The starting design is a 115-residue nanobody (VHH) directed at a YCII-related domain-containing protein from Actinomycetes. All structures described here are modeled, and every effect on binding is a prediction drawn from them rather than a measurement.

Target sequence: MRYCLLMHYQEGTEVGLTEEDMAPAMAAFQQYADDLSAAGVLIDTEVLESVVATTTVTAHSGTPEIQDGPFADTKEKLGGIFVIEVDNLDEALKWAQRNPANGWGWIEIRPVARTYAADRGWYNP

Starting design: QLQLVESGGGLVQAGGSMRLSCAASGNIYFYEVGWHRQAPGKQRELVAKISGVSAYYADSVKGRFTISRDNTKNTVYLQMNSLKVEDTAVYYCAAKVVYGTEEYWGQGTQVTVSS

Predicted starting complex, target first:
Amino acid sequence: MRYCLLMHYQEGTEVGLTEEDMAPAMAAFQQYADDLSAAGVLIDTEVLESVVATTTVTAHSGTPEIQDGPFADTKEKLGGIFVIEVDNLDEALKWAQRNPANGWGWIEIRPVARTYAADRGWYNP
Amino acid sequence: QLQLVESGGGLVQAGGSMRLSCAASGNIYFYEVGWHRQAPGKQRELVAKISGVSAYYADSVKGRFTISRDNTKNTVYLQMNSLKVEDTAVYYCAAKVVYGTEEYWGQGTQVTVSS
Repeated sequence: MRYCLLMHYQEGTEVGLTEEDMAPAMAAFQQYADDLSAAGVLIDTEVLESVVATTTVTAHSGTPEIQDGPFADTKEKLGGIFVIEVDNLDEALKWAQRNPANGWGWIEIRPVARTYAADRGWYNP
Repeated sequence: QLQLVESGGGLVQAGGSMRLSCAASGNIYFYEVGWHRQAPGKQRELVAKISGVSAYYADSVKGRFTISRDNTKNTVYLQMNSLKVEDTAVYYCAAKVVYGTEEYWGQGTQVTVSS
């Protein structure tokens, strides 16, 4: 089973975090990623830029629209993702509980319905 | 090294209110910060803690106490309402880094609730 671990938290820039403040947290994420990789369960991971760098595109109104910023304004922002391959939700939960951001934010666990590979097209992982 | 300084303790009548402050010497964004108390002859017990925006309360204080944090001032507060004589204790602020095992404690502040 493939799961997305979605990290949601208040952005550190809102509370004046410095690079020195961030360094131990980045080291914890490095260790977490290394542990996932060593266990053979890490598919992908990305840490996103701030929501102020977001551009939203839609044609929902019937005409193409481009807007600066996210389509929804929330206190906790999507800050990154881990994609993991494990046997079941119980295993995904163990890894989500070890995610460093669980200490200052929320980890949302979402099963992947379909994934794409260039040599396979869309398939259920 | 993070330093914690409690303030706001003192004498209060039963049924009254009091606000404790815990000022930190550095950024507390990555810390779980809590209040513990120790009554005479008893073991130290967790009263309330906050990590991010999530708060936990001991059953004995639910509905009466509120923990909050101001990350811009690096300060955690404990608002204590409907105080009882059994709330009399030394109250300690403690901070634990969420990605490790480092833990820091303040010196404590006395809260005395008179009948």

Residues are numbered sequentially along each chain, not by an antibody scheme. In CDR1, the binder's N27, Y29 and F30 lie against a largely hydrophobic surface formed by target V15, L17, M22, A25 and W104, and framework N71 also reaches target V15. In CDR2, S51 hydrogen-bonds to the backbone of target G103, while V53 rests on target W106. In CDR3, V98 meets target G103 and W104, and Y99 lies along a target helix at P24, A25 and A28. Each candidate carries one binder mutation and is compared with its parent, the best design up to that point.

## Candidate 1: N27→G

In the parent, N27 hydrogen-bonds to the backbone of target V15 and touches target L17. Our model estimates that N27→G diminishes binding, so the parent is kept. The variant cannot be placed reliably on the target. Loss of the side-chain contacts or a more flexible CDR1 could be responsible.

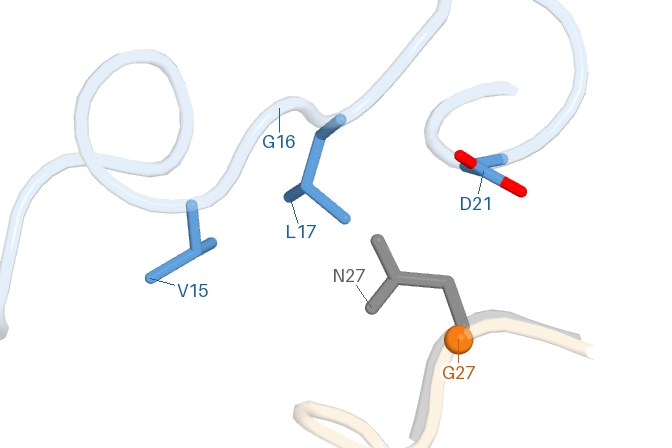
N27→G is overlaid on the parent's pose near target V15, L17 and D21, with the old side chain in gray, the new residue in orange and target residues in blue. These views use one predicted model apiece and draw its polar contacts as dashes; the text counts only contacts that most of the models share.

## Candidate 2: F30→P

The ring of binder F30 lies against target L17, M22, A25 and W104. It seems from the model that the F30→P variant binds more strongly than the parent, and it becomes the new parent.

Proline keeps the contacts with target M22 and W104, and the nanobody shifts. Binder G52 gains a backbone-to-backbone hydrogen bond with target G103, and binder N27 reaches target D21. Binder S51 trades its hydrogen bond to target G103 for packing, while target V15 loses its bond to binder N27 and its contact with binder N71. The smaller nonpolar residue may let the binder seat more favorably, so the benefit need not be local.

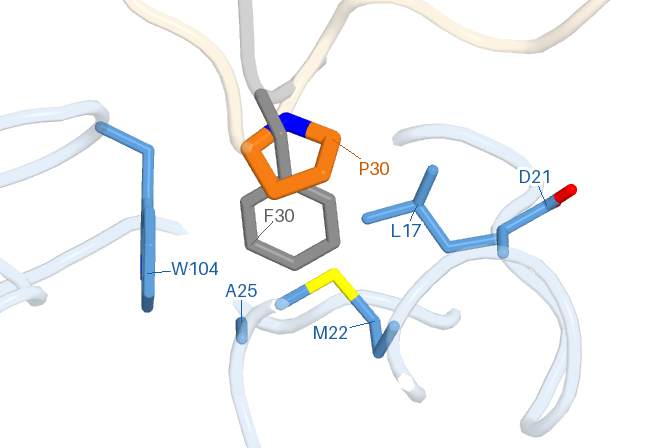
F30→P is shown with target L17, M22, A25 and W104.

## Candidate 3: G52→S

Binder G52, in CDR2, meets target G103 through their backbone hydrogen bond. The G52→S variant should bind more tightly than the parent, according to the model, and the mutation is carried forward. Serine preserves the bond and adds contact with target W104, which suggests that a small side chain fills space glycine leaves empty.

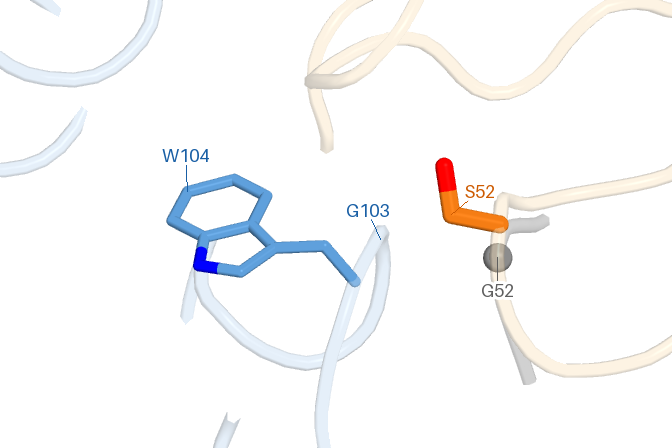
G52→S is shown beside target G103 and W104.

## Candidate 4: V53→L

The neighboring binder residue, V53, now rests on both target W104 and W106. For the V53→L variant, predicted binding is weaker than that of the parent, and valine stays. Leucine touches both tryptophans and also target G105, so the contacts do not explain the decline. Its shape may suit this surface less well.

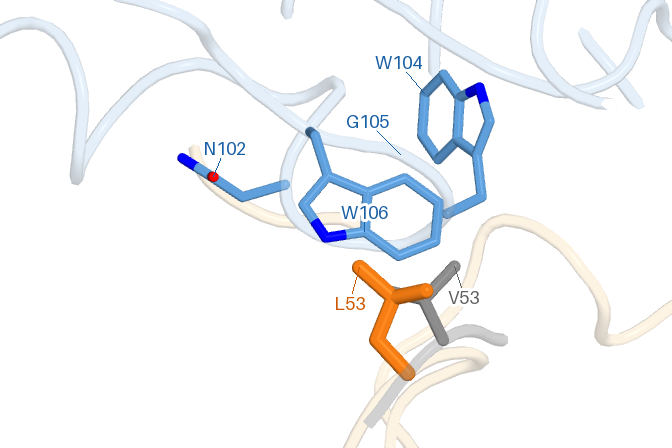
V53→L is shown with target W104, G105 and W106.

## Candidate 5: N27→Y

In the current parent, N27 lies against target D21 and hydrogen-bonds to it. Our model estimates that N27→Y weakens binding, and the mutation is dropped. Tyrosine contacts target L17 and D21 but makes no hydrogen bond. A compact amide is probably a better neighbor for the acidic side chain than a bulky ring.

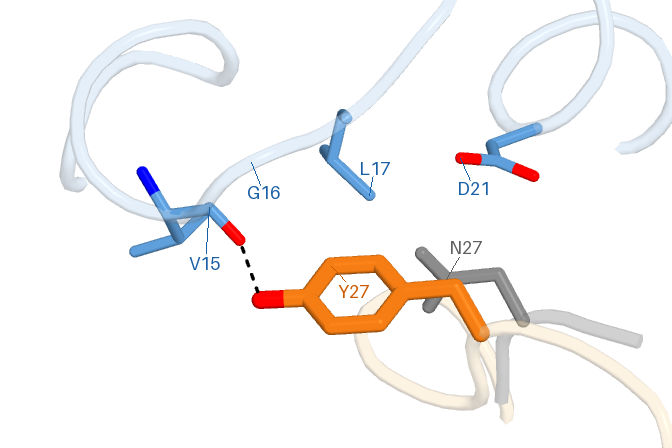
N27→Y is shown near target V15, L17 and D21.

## Candidate 6: Y99→V

Binder Y99, in CDR3, now sits among target Q31, Y32, D35, R98 and P100, with a hydrogen bond to D35. In the prediction, the Y99→V variant seems to bind far less strongly than the parent, which is retained. No dependable model of the complex emerges. Valine lacks both the reach of the ring and its hydroxyl, so it probably cannot span this site.

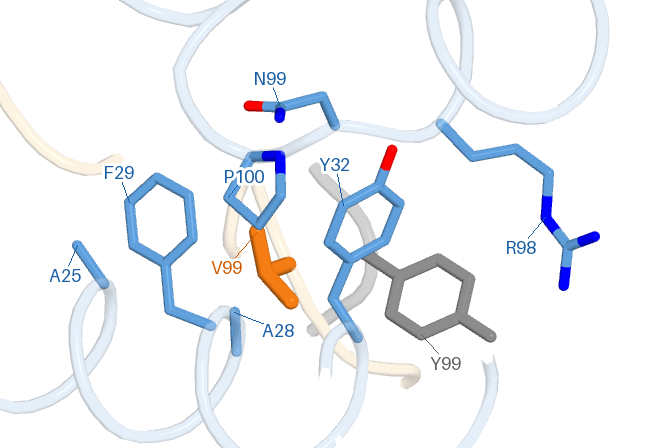
Y99→V is overlaid on the parent's pose near target A28, Y32, R98 and P100.

## Candidate 7: Y29→M

Binder Y29, in CDR1, covers target V15, L17 and W104. The Y29→M variant is expected to bind less tightly than the parent and is set aside. Methionine reaches the same residues. Elsewhere, binder N27 gains contact with target L17, and binder Y31 loses contact with target P24. A rigid aromatic ring may cover this hydrophobic patch better than a flexible chain does.

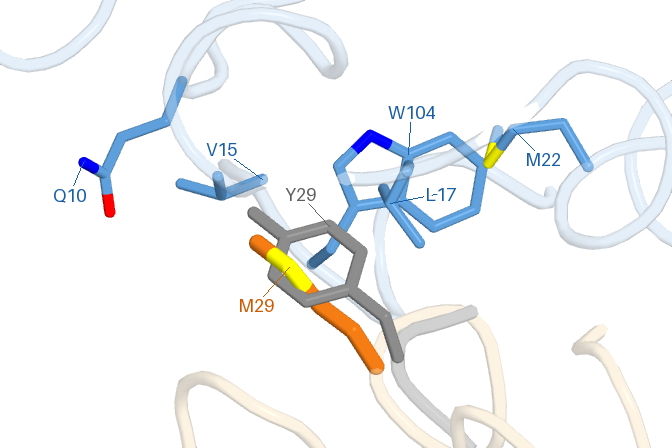
Y29→M is shown with target V15, L17 and W104.

## Candidate 8: Y99→G

This mutation removes the binder side chain that contacts target Q31, Y32, R98 and P100 and hydrogen-bonds to target D35. Computed binding for the Y99→G variant is weaker than that of the parent, so tyrosine remains.

Glycine only grazes target R98. Binder V98 loses its own contact with that residue, while binder V97 gains one with target A28. Loss of the ring and its hydrogen bond is the likely cost, although the contacts do not show why glycine is penalized less than valine.

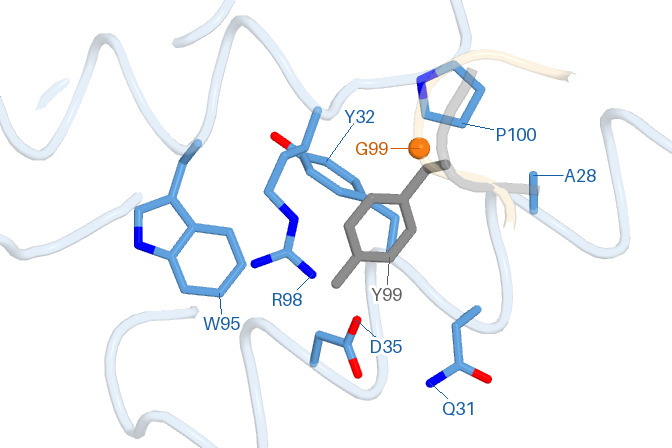
Y99→G is shown among target Q31, Y32, D35, R98 and P100.

## Candidate 9: S52→N

Binder S52 holds the backbone bond to target G103 and touches target W104. Our model estimates that S52→N leaves binding about unchanged, and the parent stands. Asparagine keeps both interactions and adds a hydrogen bond to the backbone of target G103. However, binder P30 loses contact with target W104, as does binder V98 with target R98, so gains and losses may cancel.

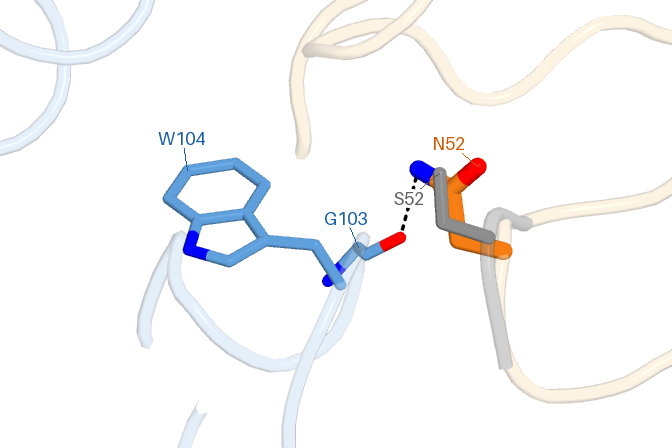
S52→N is shown beside target G103 and W104.

## Candidate 10: G100→V

Binder G100, in CDR3, makes only marginal contact with target A28. It seems from the model that the G100→V variant binds far less strongly than the parent, and glycine is kept. Valine makes fuller contact with target A28, which does not account for the large drop. The loop may need a backbone conformation that favors glycine, or there may be too little room beside the helix.

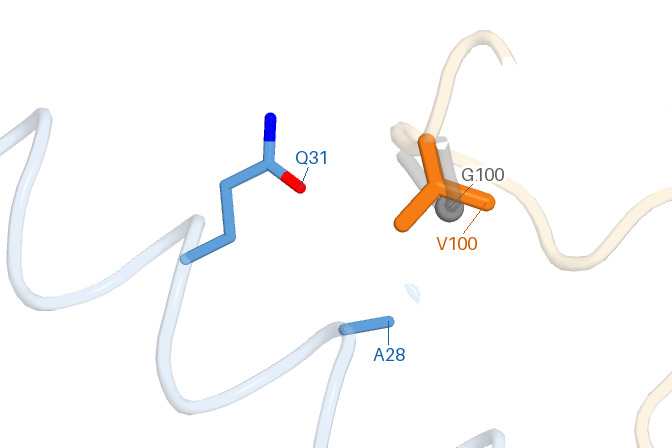
G100→V is shown next to target A28 and Q31.

## Candidate 11: V98→W

Binder V98, also in CDR3, rests against target R98 and P100. By prediction, the V98→W variant should bind far less tightly than the parent, and it is not taken further. Its position on the target is uncertain. The much larger indole plausibly does not fit where valine sits and could displace the adjacent binder Y99.

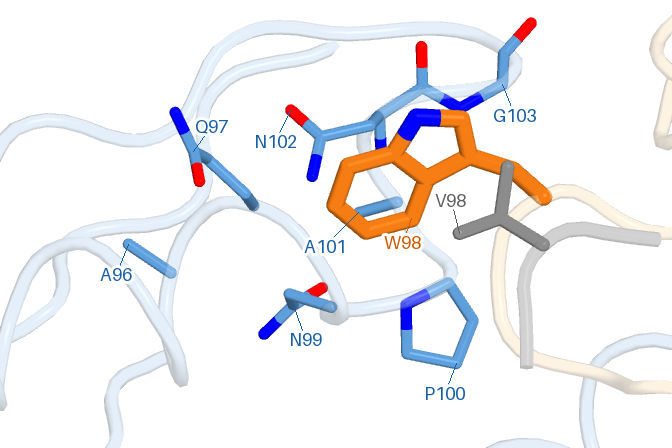
V98→W is overlaid on the parent's pose near target Q97, N99, P100 and G103.

## Candidate 12: S52→P

The parent's S52 pairs its backbone with that of target G103 and leans on target W104. For the S52→P variant, modeled binding is far weaker than that of the parent, so serine stays.

Proline still touches target W104, but the backbone bond disappears, as do the contacts of binder S51 with target G103 and binder V98 with target R98. Proline has no amide hydrogen and restricts the backbone, either of which could break a pairing that glycine, serine and asparagine all support.

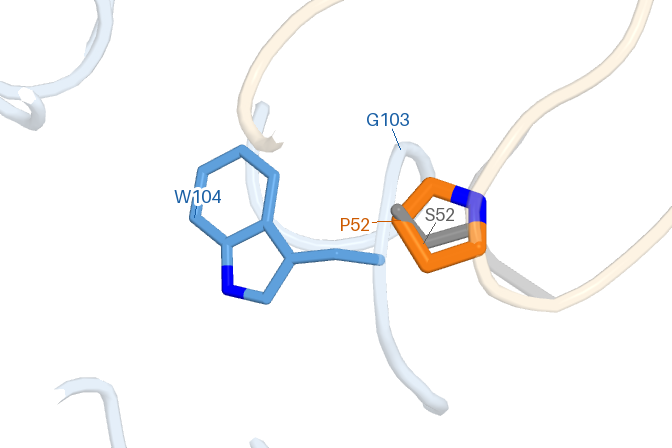
S52→P is shown beside target G103 and W104.

## Candidate 13: P30→V

Binder P30, in CDR1, contacts target M22 and W104. Our model estimates that P30→V boosts binding, and this variant becomes the parent. Valine keeps both contacts and recovers the one with target A25 that phenylalanine makes in the starting design. It probably fills this hydrophobic site more completely than proline, without the bulk of an aromatic ring.

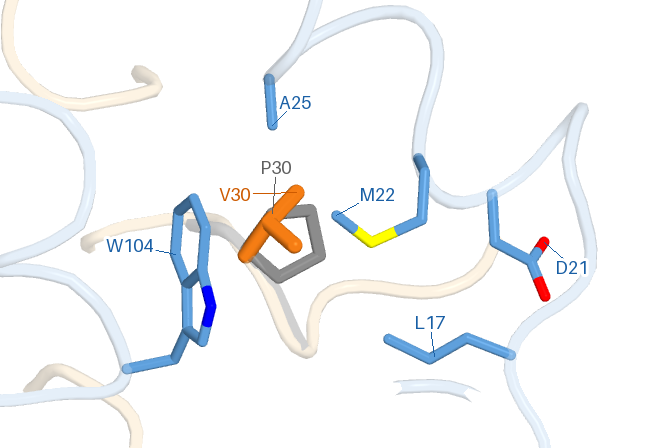
P30→V is shown with target M22, A25 and W104.

## Candidate 14: Y29→D

Binder Y29 still lies across target V15, L17 and W104. The Y29→D variant appears in the model to bind far less strongly than the parent and is discarded. The prediction settles on no trustworthy arrangement of the complex. Aspartate would put a short, charged side chain against a nonpolar patch, which likely explains why it is penalized more than the hydrophobic methionine.

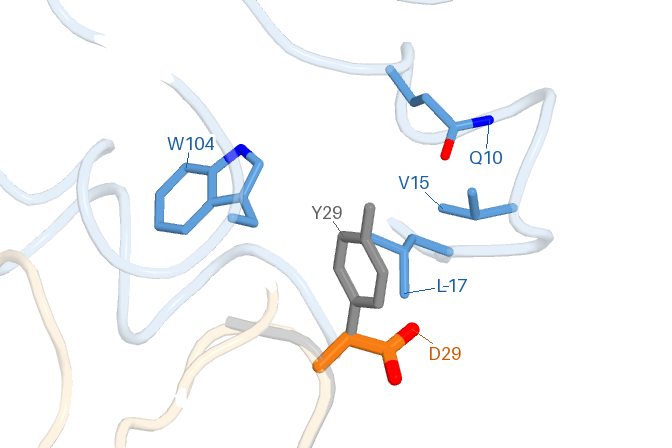
Y29→D is overlaid on the parent's pose near target Q10, V15, L17 and W104.

## Candidate 15: N27→W

In this parent, N27 touches target D21 without a hydrogen bond. The N27→W variant is expected to bind far less tightly than the parent, and asparagine is retained. Tryptophan contacts target L17 and D21, as tyrosine does. Because there is no hydrogen bond to lose here, the result suggests that aromatic bulk itself is poorly tolerated.

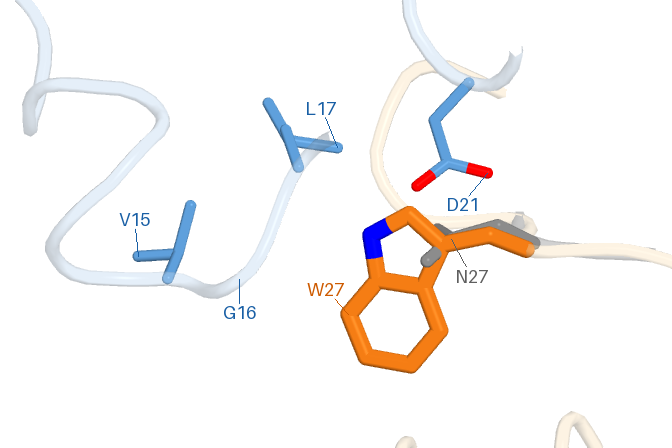
N27→W is shown near target V15, L17 and D21.

## Candidate 16: V53→M

Binder V53 sits on target W104 and W106. Predicted binding for the V53→M variant is on par with that of the parent, which is kept.

Methionine retains both contacts and adds target G105. Binder N27, V97 and T101 also gain contacts with target L17, A28 and Q31, respectively, without evident benefit. The unbranched chain may adapt to the tryptophans more easily than leucine, which reaches the same residues.

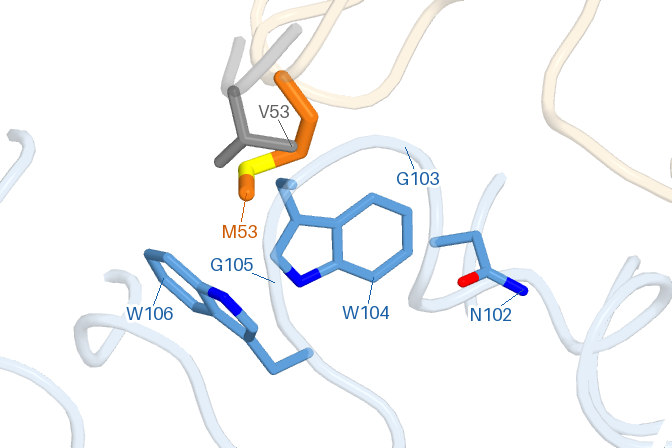
V53→M is shown with target W104, G105 and W106.

## Candidate 17: V30→S

Binder V30 nestles against target M22, A25 and W104. Our model estimates that V30→S greatly diminishes binding, so valine stays. The variant has no well-defined placement on the target. Serine is small and polar, so its result suggests that the site needs nonpolar surface as well as modest size.

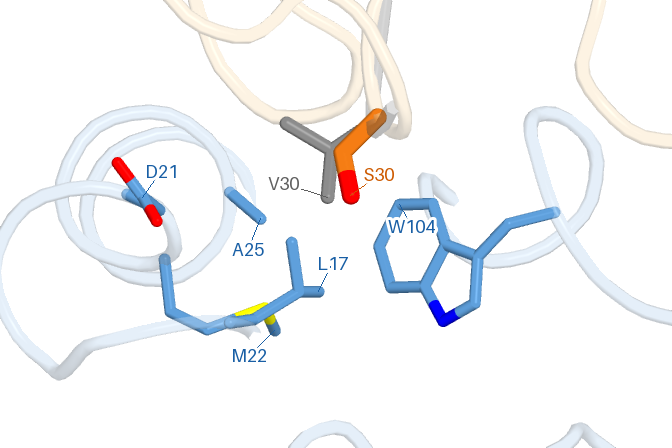
V30→S is overlaid on the parent's pose near target M22, A25 and W104.

## The final design and what the target favors

The highest-ranked design is candidate 13, which differs from the start by F30→V/G52→S. It is predicted to bind far better than the starting design, and its interface is modeled with confidence.

Final design: QLQLVESGGGLVQAGGSMRLSCAASGNIYVYEVGWHRQAPGKQRELVAKISSVSAYYADSVKGRFTISRDNTKNTVYLQMNSLKVEDTAVYYCAAKVVYGTEEYWGQGTQVTVSS

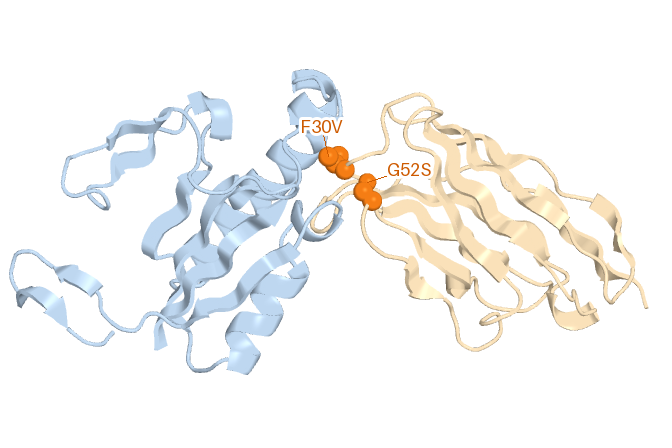
The whole final complex is shown with the target in pale blue, the binder in pale orange and the side chains changed by F30→V/G52→S as orange spheres.

The predictions favor a binder that surrounds target W104 with CDR1 and CDR2. In CDR1, that means an aromatic Y29 over target V15 and L17, and a compact nonpolar residue at position 30 against target M22 and A25, with valine the best of those tried. Aspartate at 29 and serine at 30 are both very costly. At binder position 27, beside target D21, asparagine is preferred to glycine or a large aromatic residue.

In CDR2, the models favor keeping the backbone hydrogen bond between position 52 and target G103. Serine and asparagine both allow it while touching target W104, whereas proline should be avoided. At position 53, valine or methionine suits the target's tryptophans better than leucine.

In CDR3, the predictions favor Y99 reaching target Y32, R98 and P100 and hydrogen-bonding to target D35, with the binder's small V98 and G100 on either side. Shrinking the tyrosine or enlarging either neighbor weakens predicted binding in every case tried. Across the interface, side chains that match the size and polarity of their site fare better in the models than ones that merely touch more of the target.